Side-chain replacements in a minibinder against a ChrR-like cupin

The target is a bacterial ChrR-like cupin domain-containing protein, possibly one domain of a longer chain. Its binding site consists mostly of strands and loops, where exposed backbone and small polar side chains lie among charged and hydrophobic ones.

Target sequence: MLFESINTGCLDGNDTPWMPFAPYSNDVMVKYFKIDPVRGETITLLKAPAGMEMPRHHHTGTVIVYTVQGSWRYKEHDWVAHAGSVVYETASTRHTPQSAYAEGPDIITFNIVAGELLYLDDKDNIIAVENWKTSMDRYLNYCKAHGIRPKDLSTFEG

Starting binder, 92 residues: SRRERFEKIAERVLALVKKYAKEGANTEEDYAALAADIKKVFKEEGFVAIGITDEGLVIYAQYLLKLYAAGYSDEDILMRLVYFLRDVGYFR

Backbone model:
């Protein structure tokens, strides 16, 4: 039985914390709005300083990215995503994200991620997995460490 | 129904994952062989996997083996497979 408790709701981003994207970076921050264990979907904001590059990874599902602030790109493509852009990433693609410029405002993206993010070594061995469970663990651990009462992000409850 | 068709493919794919896991699959050749068998299931069931490349399916096959080895239940893996299939393709 799927989705017995999911409701139409509204979550104010000012009521949820930014947290480091541990263990991969202390400088890249994530904010969670939805962590859906049934669909494997996450809804997030990411914030990264200009000049940053993230490791190459494989997305198992579709990713939709709206750029709130800053400019970024994938090494694998010729375009740059500026504020106001939408990037649609097809499933089963490998990308290396990087800031478009060495300096400037923080890059802020709104992300809807279906499925998993698989970090790969140079031989395409999976060396780390990001999924709903790793996201839930990160969120709950951060809340515990900082005395924050966690929200139920699996039901999109405000 | 379309949902039942997705569930049928997911069940066949999980059966392949279990077979390869029982045989100790852990090399690139093993992952490629599993991916080829999964692709055969797609063809037999009339599923068109437009949203995944052959290389991507090999990586996904590796991921499925890791899920099974990590002790994810059949139900969890099947649910993930159904949503994966809905995202990457459609039935002819």
């Amino acid at each position: 039985m799927l989705f017995e408790s999911i409701n139409t709701g509204c979550l104010d981003g000012n009521d949820t914390p930014w947290m480091p994207f541990a263990p991969y970076s202390n400088d890249v921050m994530v904010k969670y709005f939805k962590i859906d264990p049934v669909r494997g979907e996450t809804i997030t904001l990411l914030k990264a300083p200009a000049g940053m590059e993230m490791p190459r990874h494989h997305h198992t599902g579709t990713v939709i990215v709206y750029t709130v602030q800053g400019s970024w790109r994938y090494k694998e493509h010729d375009w740059v995503a500026h504020a106001g852009s939408v990037v649609y990433e097809t499933a089963s693609t490998r990308h290396t994200p990087q800031s478009a410029y060495a300096e400037g405002p923080d890059i802020i993206t709104f992300n809807i991620v279906a499925g998993e993010l698989l970090y790969l070594d140079d031989k395409d061995n999976i060396i780390a997995v990001e999924n709903w469970k790793t996201s839930m663990d990160r969120y709950l651990n951060y809340c515990k460490a900082h005395g924050i009462r966690p929200k139920d992000l699996s039901t999109f409850e405000g | 129904s379309r949902r039942e068709r997705f569930e049928k493919i997911a069940e066949r794919v999980l059966a392949l994952v279990k077979k390869y896991a029982k045989e100790g699959a852990n090399t690139e050749e093993d992952y490629a062989a599993l991916a080829a068998d999964i692709k055969k299931v797609f063809k037999e069931e009339g599923f068109v996997a437009i949203g995944i490349t052959d290389e991507g399916l090999v990586i996904y096959a590796q991921y499925l083996l890791k899920l099974y080895a990590a002790g994810y239940s059949d139900e969890d893996i099947l649910m993930r497979l159904v949503y994966f299939l809905r995202d990457v393709g459609y039935f002819r």

The binder meets this site with helices 3 and 4 and the loop preceding helix 3. All structures and binding outcomes here are predictions from a modelled interface, not measurements. Each mutant is made from and compared with the template, the best design so far, and its replacements are carried forward only where stated.

1. Lys66→Tyr replaces a helix 3 lysine that lies against target Ile126. After this replacement, the binder is predicted to match the template in affinity. The tyrosine rests on target Val129 instead, apparently exchanging one hydrophobic contact for another of similar worth.

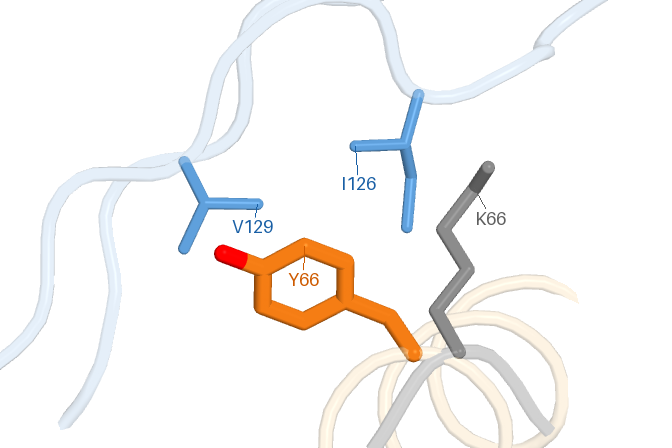
Lys66→Tyr near target Ile126 and Val129, with the old side chain gray, the new one orange and target residues blue. Each close-up shows one of several predicted models, with close polar atoms joined by dashes; only those that persist from model to model count as bonds in the text.

2. Ile52→Val shortens a loop residue touching target Ser92, and Gln62→Asn shortens a helix 3 residue hydrogen-bonded to the backbone of target Asp124 and Ile126. With both, the complex is expected to be far less stable. No reliable binding arrangement emerges. Reduced reach may be responsible, but the two effects cannot be separated.

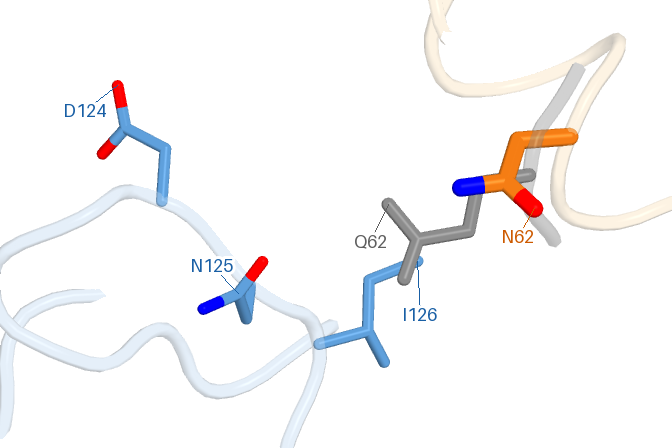
Gln62→Asn near target Asp124, Asn125 and Ile126.

3. Tyr83→Asn and Phe84→Tyr modify helix 4, where Tyr83 leans on target Arg39 and Phe84 grazes target Thr60. Predicted affinity falls. Asn83 keeps its partner and adds a hydrogen bond to the backbone of target Val38, while Tyr84 settles against Thr60, so the contacts do not explain the loss.

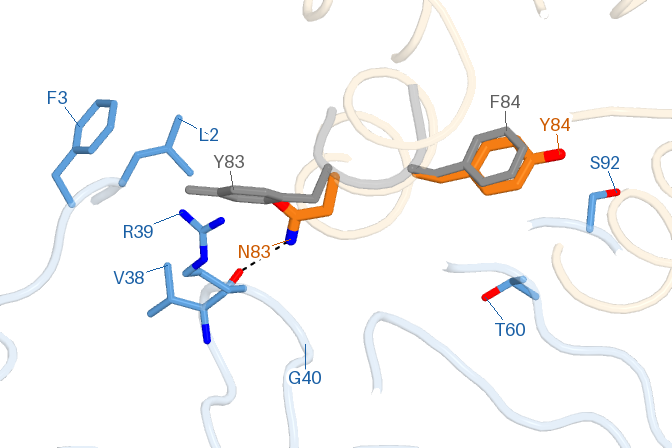
Tyr83→Asn and Phe84→Tyr with target Val38, Arg39 and Thr60.

4. Gly51→Gln adds a side chain where the binder's loop brushes target Ala91 and Ser92. Swapped into the template, it leaves computed binding about the same. The glutamine contacts target Thr90 and hydrogen-bonds to the Ala91 backbone, perhaps only repaying the cost of ordering a flexible side chain.

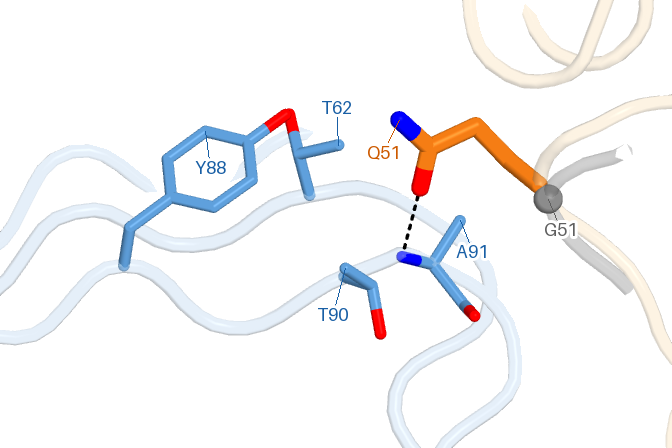
Gly51→Gln with target Thr62, Tyr88, Thr90 and Ala91.

5. Glu55→Leu alters a helix 3 residue just within reach of target Arg94, and Tyr83→Met removes the ring beside target Arg39. The pair is predicted to be neutral for binding. Leu55 lies against Arg94 and Met83 against Arg39, suggesting that a long nonpolar side chain can stand in for the ring, although opposing effects could be cancelling.

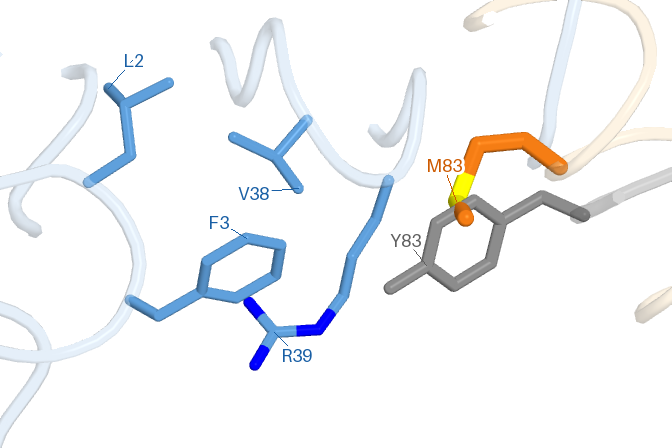
Tyr83→Met beside target Val38 and Arg39.

6. Tyr63→Arg and Arg80→Gly replace both partners of target Glu116. Tyr63, in helix 3, hydrogen-bonds to it and touches target Leu118 and Val129, while Arg80, in helix 4, forms a salt bridge with it. The mutant is predicted to associate less readily than the template. Its placement is uncertain, but the lost ring, the lost salt bridge and glycine's poor helix propensity could all contribute.

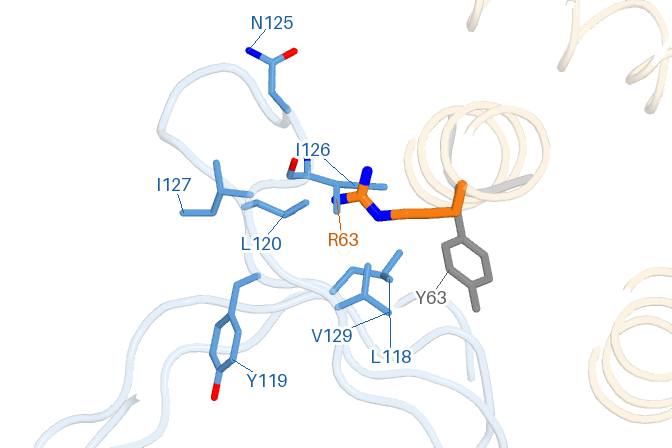
Tyr63→Arg, laid onto the template's pose, near target Leu118, Ile126 and Val129.

7. Thr53→Tyr enlarges a loop residue that skims target Arg94. After the replacement, modelled affinity is on a par with the template's. Although binder Phe84 and Val88 gain contacts, the tyrosine finds no lasting partner, which probably explains its small effect.

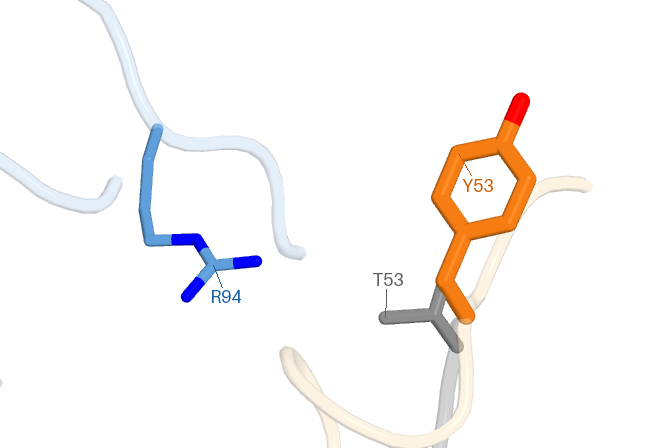
Thr53→Tyr near target Arg94.

8. Thr53→Tyr is now paired with Asp87→Gln, in helix 4, where the aspartate hydrogen-bonds to the backbone and side chain of target Thr62. If the binder acquires both, the complex is expected to be less stable. Gln87 keeps those bonds and Tyr53 touches target Thr93, so the contacts offer no explanation. Since Thr53→Tyr alone is neutral, suspicion falls on losing aspartate's charge or compactness.

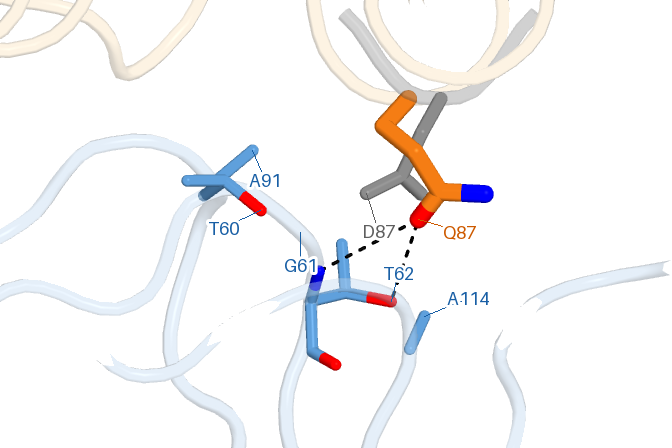
Asp87→Gln with target Thr60, Gly61 and Thr62.

9. Through Ile52→Val and Tyr83→Arg, the binder is modified at its contacts with target Ser92 and Arg39, respectively. Its computed affinity falls. The complex cannot be modelled with confidence. Repulsion between the new arginine and target Arg39 is plausible, though the valine may share the responsibility.

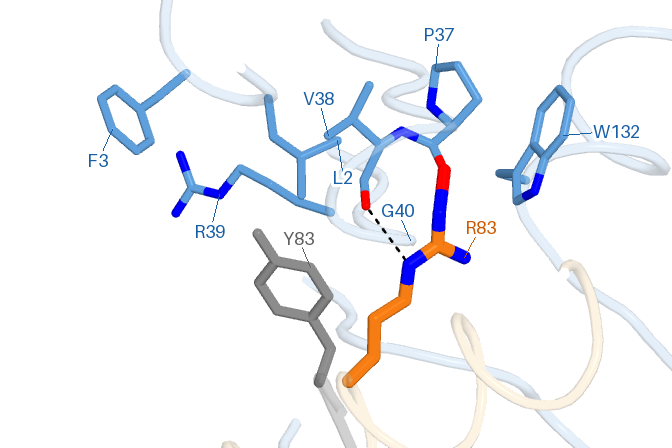
Tyr83→Arg with target Val38, Arg39 and Trp132.

10. Ile59→Asn puts a small amide in helix 3, where isoleucine sits among target His58, Arg94, Leu120, Asp124 and Ile126. Introduced into the template, it greatly boosts predicted binding, and this mutant becomes the template. The binder shifts, and Asn59 hydrogen-bonds to the backbone of target Ser92 while still touching Arg94. The backbones of binder Gly51 and Gly56 gain bonds to target Ala91 and Ser92, and binder Gln62 gives up its bonds to the target backbone. A directional polar contact seems to seat the binder better than broad hydrophobic packing does here.

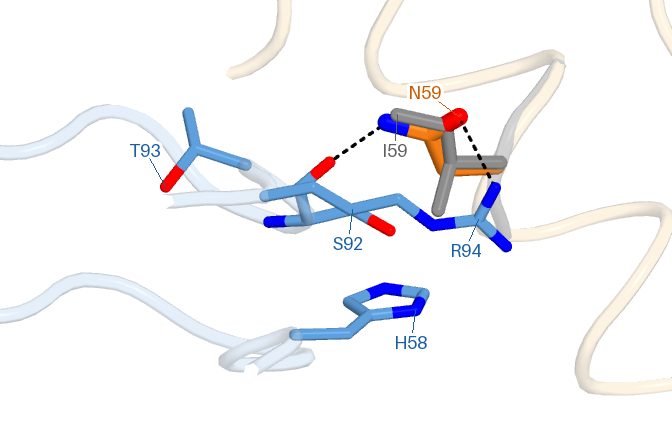
Ile59→Asn, with the old binder laid onto the new pose, near target His58, Ser92 and Arg94.

11. Tyr83→Trp and Arg86→Lys both lie in helix 4. Tyr83 now contacts target Arg39 and hydrogen-bonds to the Val38 backbone, whereas Arg86 scarcely reaches Arg39. The combination is neutral for computed binding. Trp83 keeps the bond and extends to target Gly40 and Trp132, while Lys86 has no stable contact. This edge of the site seems to accept extra bulk without rewarding it.

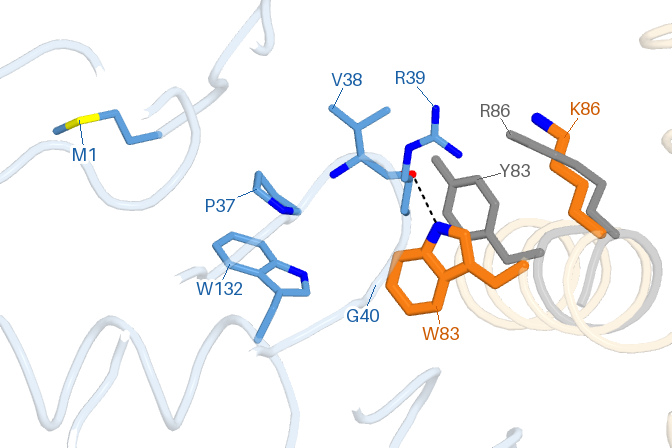
Tyr83→Trp and Arg86→Lys with target Val38, Arg39, Gly40 and Trp132.

12. Tyr63→Trp enlarges the ring that touches target Thr60 and Leu118 and bonds to Glu116, while Asp87→Ile removes the carboxylate holding target Thr62. This mutant is expected to associate less readily than the template. Trp63 spreads onto target Val129 and Ile87 meets target Gly61, but neither retains its hydrogen bonding, and the backbones of binder Gly56 and Tyr60 release target Ser92. Added packing apparently cannot make up for these polar contacts.

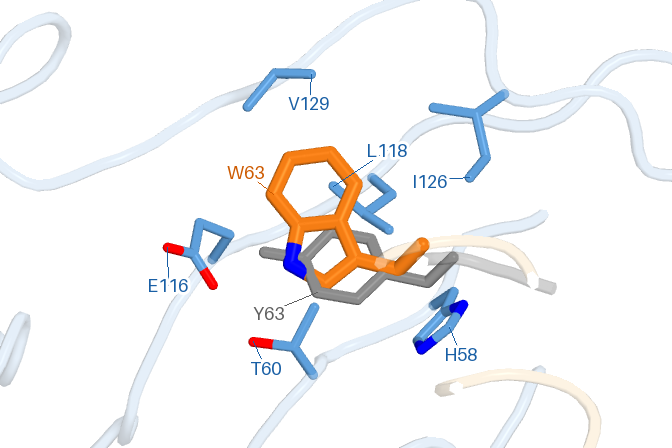
Tyr63→Trp with target Thr60, Glu116, Leu118 and Val129.

13. Gly51→Gln is combined with Gln62→Glu. In the template, Gly51 bonds backbone to backbone with target Ala91, and Gln62 hydrogen-bonds to target Arg94. After both replacements, the binder shows a predicted gain in affinity and becomes the template. Glu62 forms a salt bridge with Arg94, while Gln51 keeps the backbone bond, touches target Thr62 and hydrogen-bonds to target Tyr88. Either may carry the gain, since the neutral result for Gln51 in mutant 4 comes from the earlier pose.

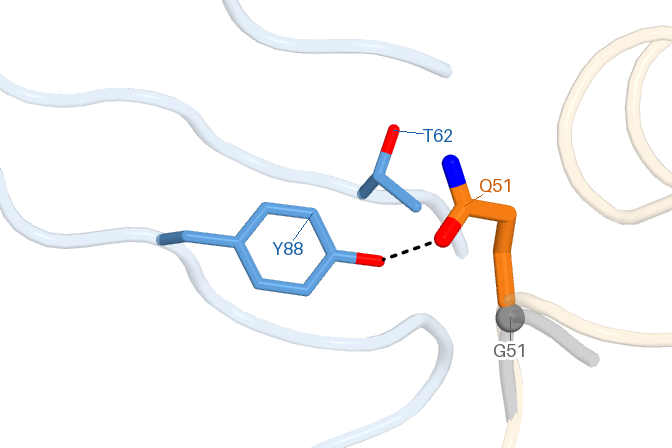
Gly51→Gln with target Thr62 and Tyr88.

14. Thr53→Ser trims a residue now resting on target Thr90, and Tyr63→Trp again removes the hydroxyl bonded to target Glu116. With this pair, the modelled complex is less stable. Ser53 makes no persistent contact. Trp63 reaches target Ile126 and Val129 but lacks the Glu116 bond, and the helix 3 backbone again releases target Ser92. The same losses in mutant 12 suggest that tryptophan displaces the helix, although it is never tested alone.

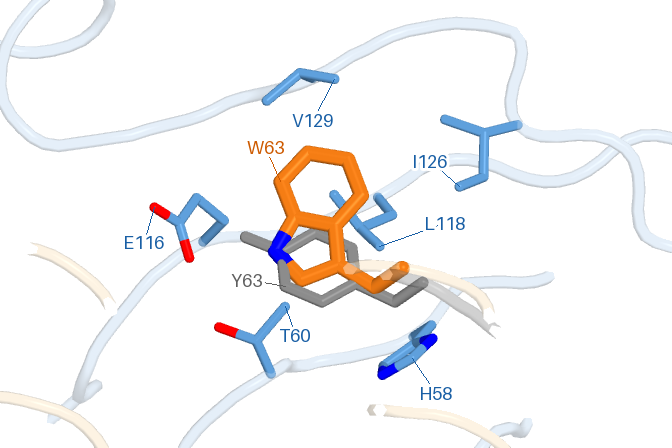
Tyr63→Trp with target Glu116, Leu118, Ile126 and Val129.

15. Ile52→Val and Leu67→Ile modify a loop residue lying against target Ala91 and a helix 3 residue with no consistent target contact. Predicted affinity rises, and the mutant becomes the template. Val52 still touches Ala91, and Ile67 only brushes target Ile126, so the contacts do not account for the gain. Val52 also occurs in the poorer mutants 2 and 9, but with different companions and before the shift in pose.

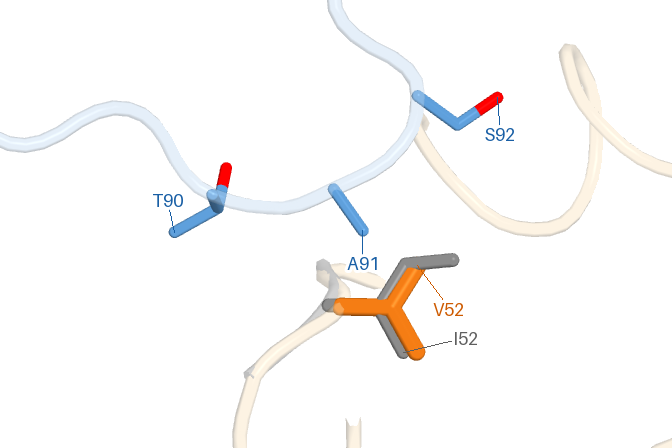
Ile52→Val with target Thr90, Ala91 and Ser92.

16. Gly56→Glu adds a side chain where the helix 3 backbone bonds to target Ser92, and Phe84→His changes a ring lightly touching target Thr60 and Ala91. Placed in the template, the pair severely impairs predicted binding. Glu56 hydrogen-bonds to target Thr90 and His84 to the Thr60 backbone, but binder Gln51 and Thr53 lose packing and binder Tyr60 loses its bond to Ser92. The glutamate may wedge apart a close-fitting region, though the histidine could also contribute.

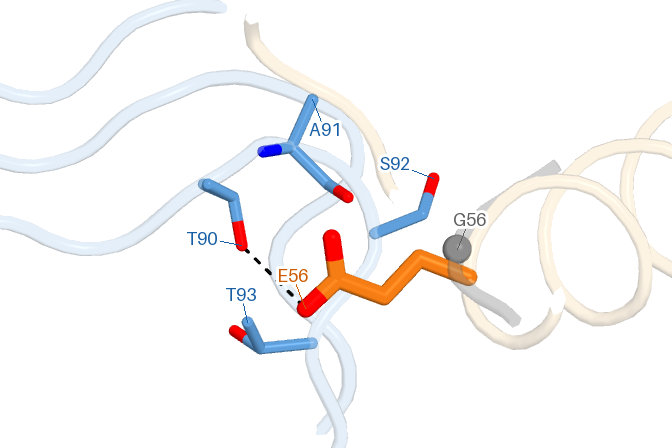
Gly56→Glu with target Thr90, Ala91, Ser92 and Thr93.

The best design overall is mutant 15, which carries Gly51→Gln, Ile52→Val, Ile59→Asn, Gln62→Glu and Leu67→Ile. Its interface is modelled with confidence, and it is predicted to bind far better than the starting binder.

Final sequence: SRRERFEKIAERVLALVKKYAKEGANTEEDYAALAADIKKVFKEEGFVAIQVTDEGLVNYAEYLLKIYAAGYSDEDILMRLVYFLRDVGYFR

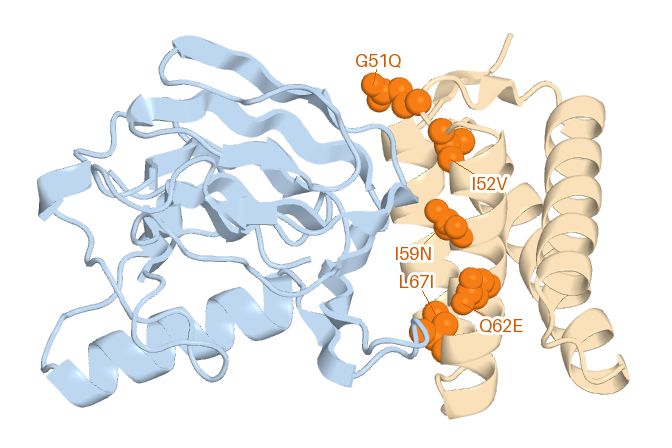
The final complex, with the target pale blue, the binder pale orange and side chains that differ from the start as orange spheres.

The predictions favor a binder that fits closely against the target from Thr90 to Arg94. The clearest preference is for a small amide, Asn59, bonded to the backbone of target Ser92. Nearby, binder Gly56 leaves room for a close approach and Tyr60 lies on target Thr60 and Ser92. Gln51, reaching target Tyr88, and acidic Glu62, facing target Arg94, are favored as a pair, as are the branched hydrophobic Val52 and Ile67.

Elsewhere the models favor keeping Tyr63 and Arg80 on target Glu116, a short acidic Asp87 on target Thr62, and a large uncharged residue at position 83 beside target Arg39. On the evidence of paired replacements, they disfavor glutamate at binder position 56, asparagine at 62, tryptophan or arginine at 63, asparagine or arginine at 83, and more polar rings at 84. Above all, they disfavor extra packing gained at the expense of the hydrogen bonds that position the binder.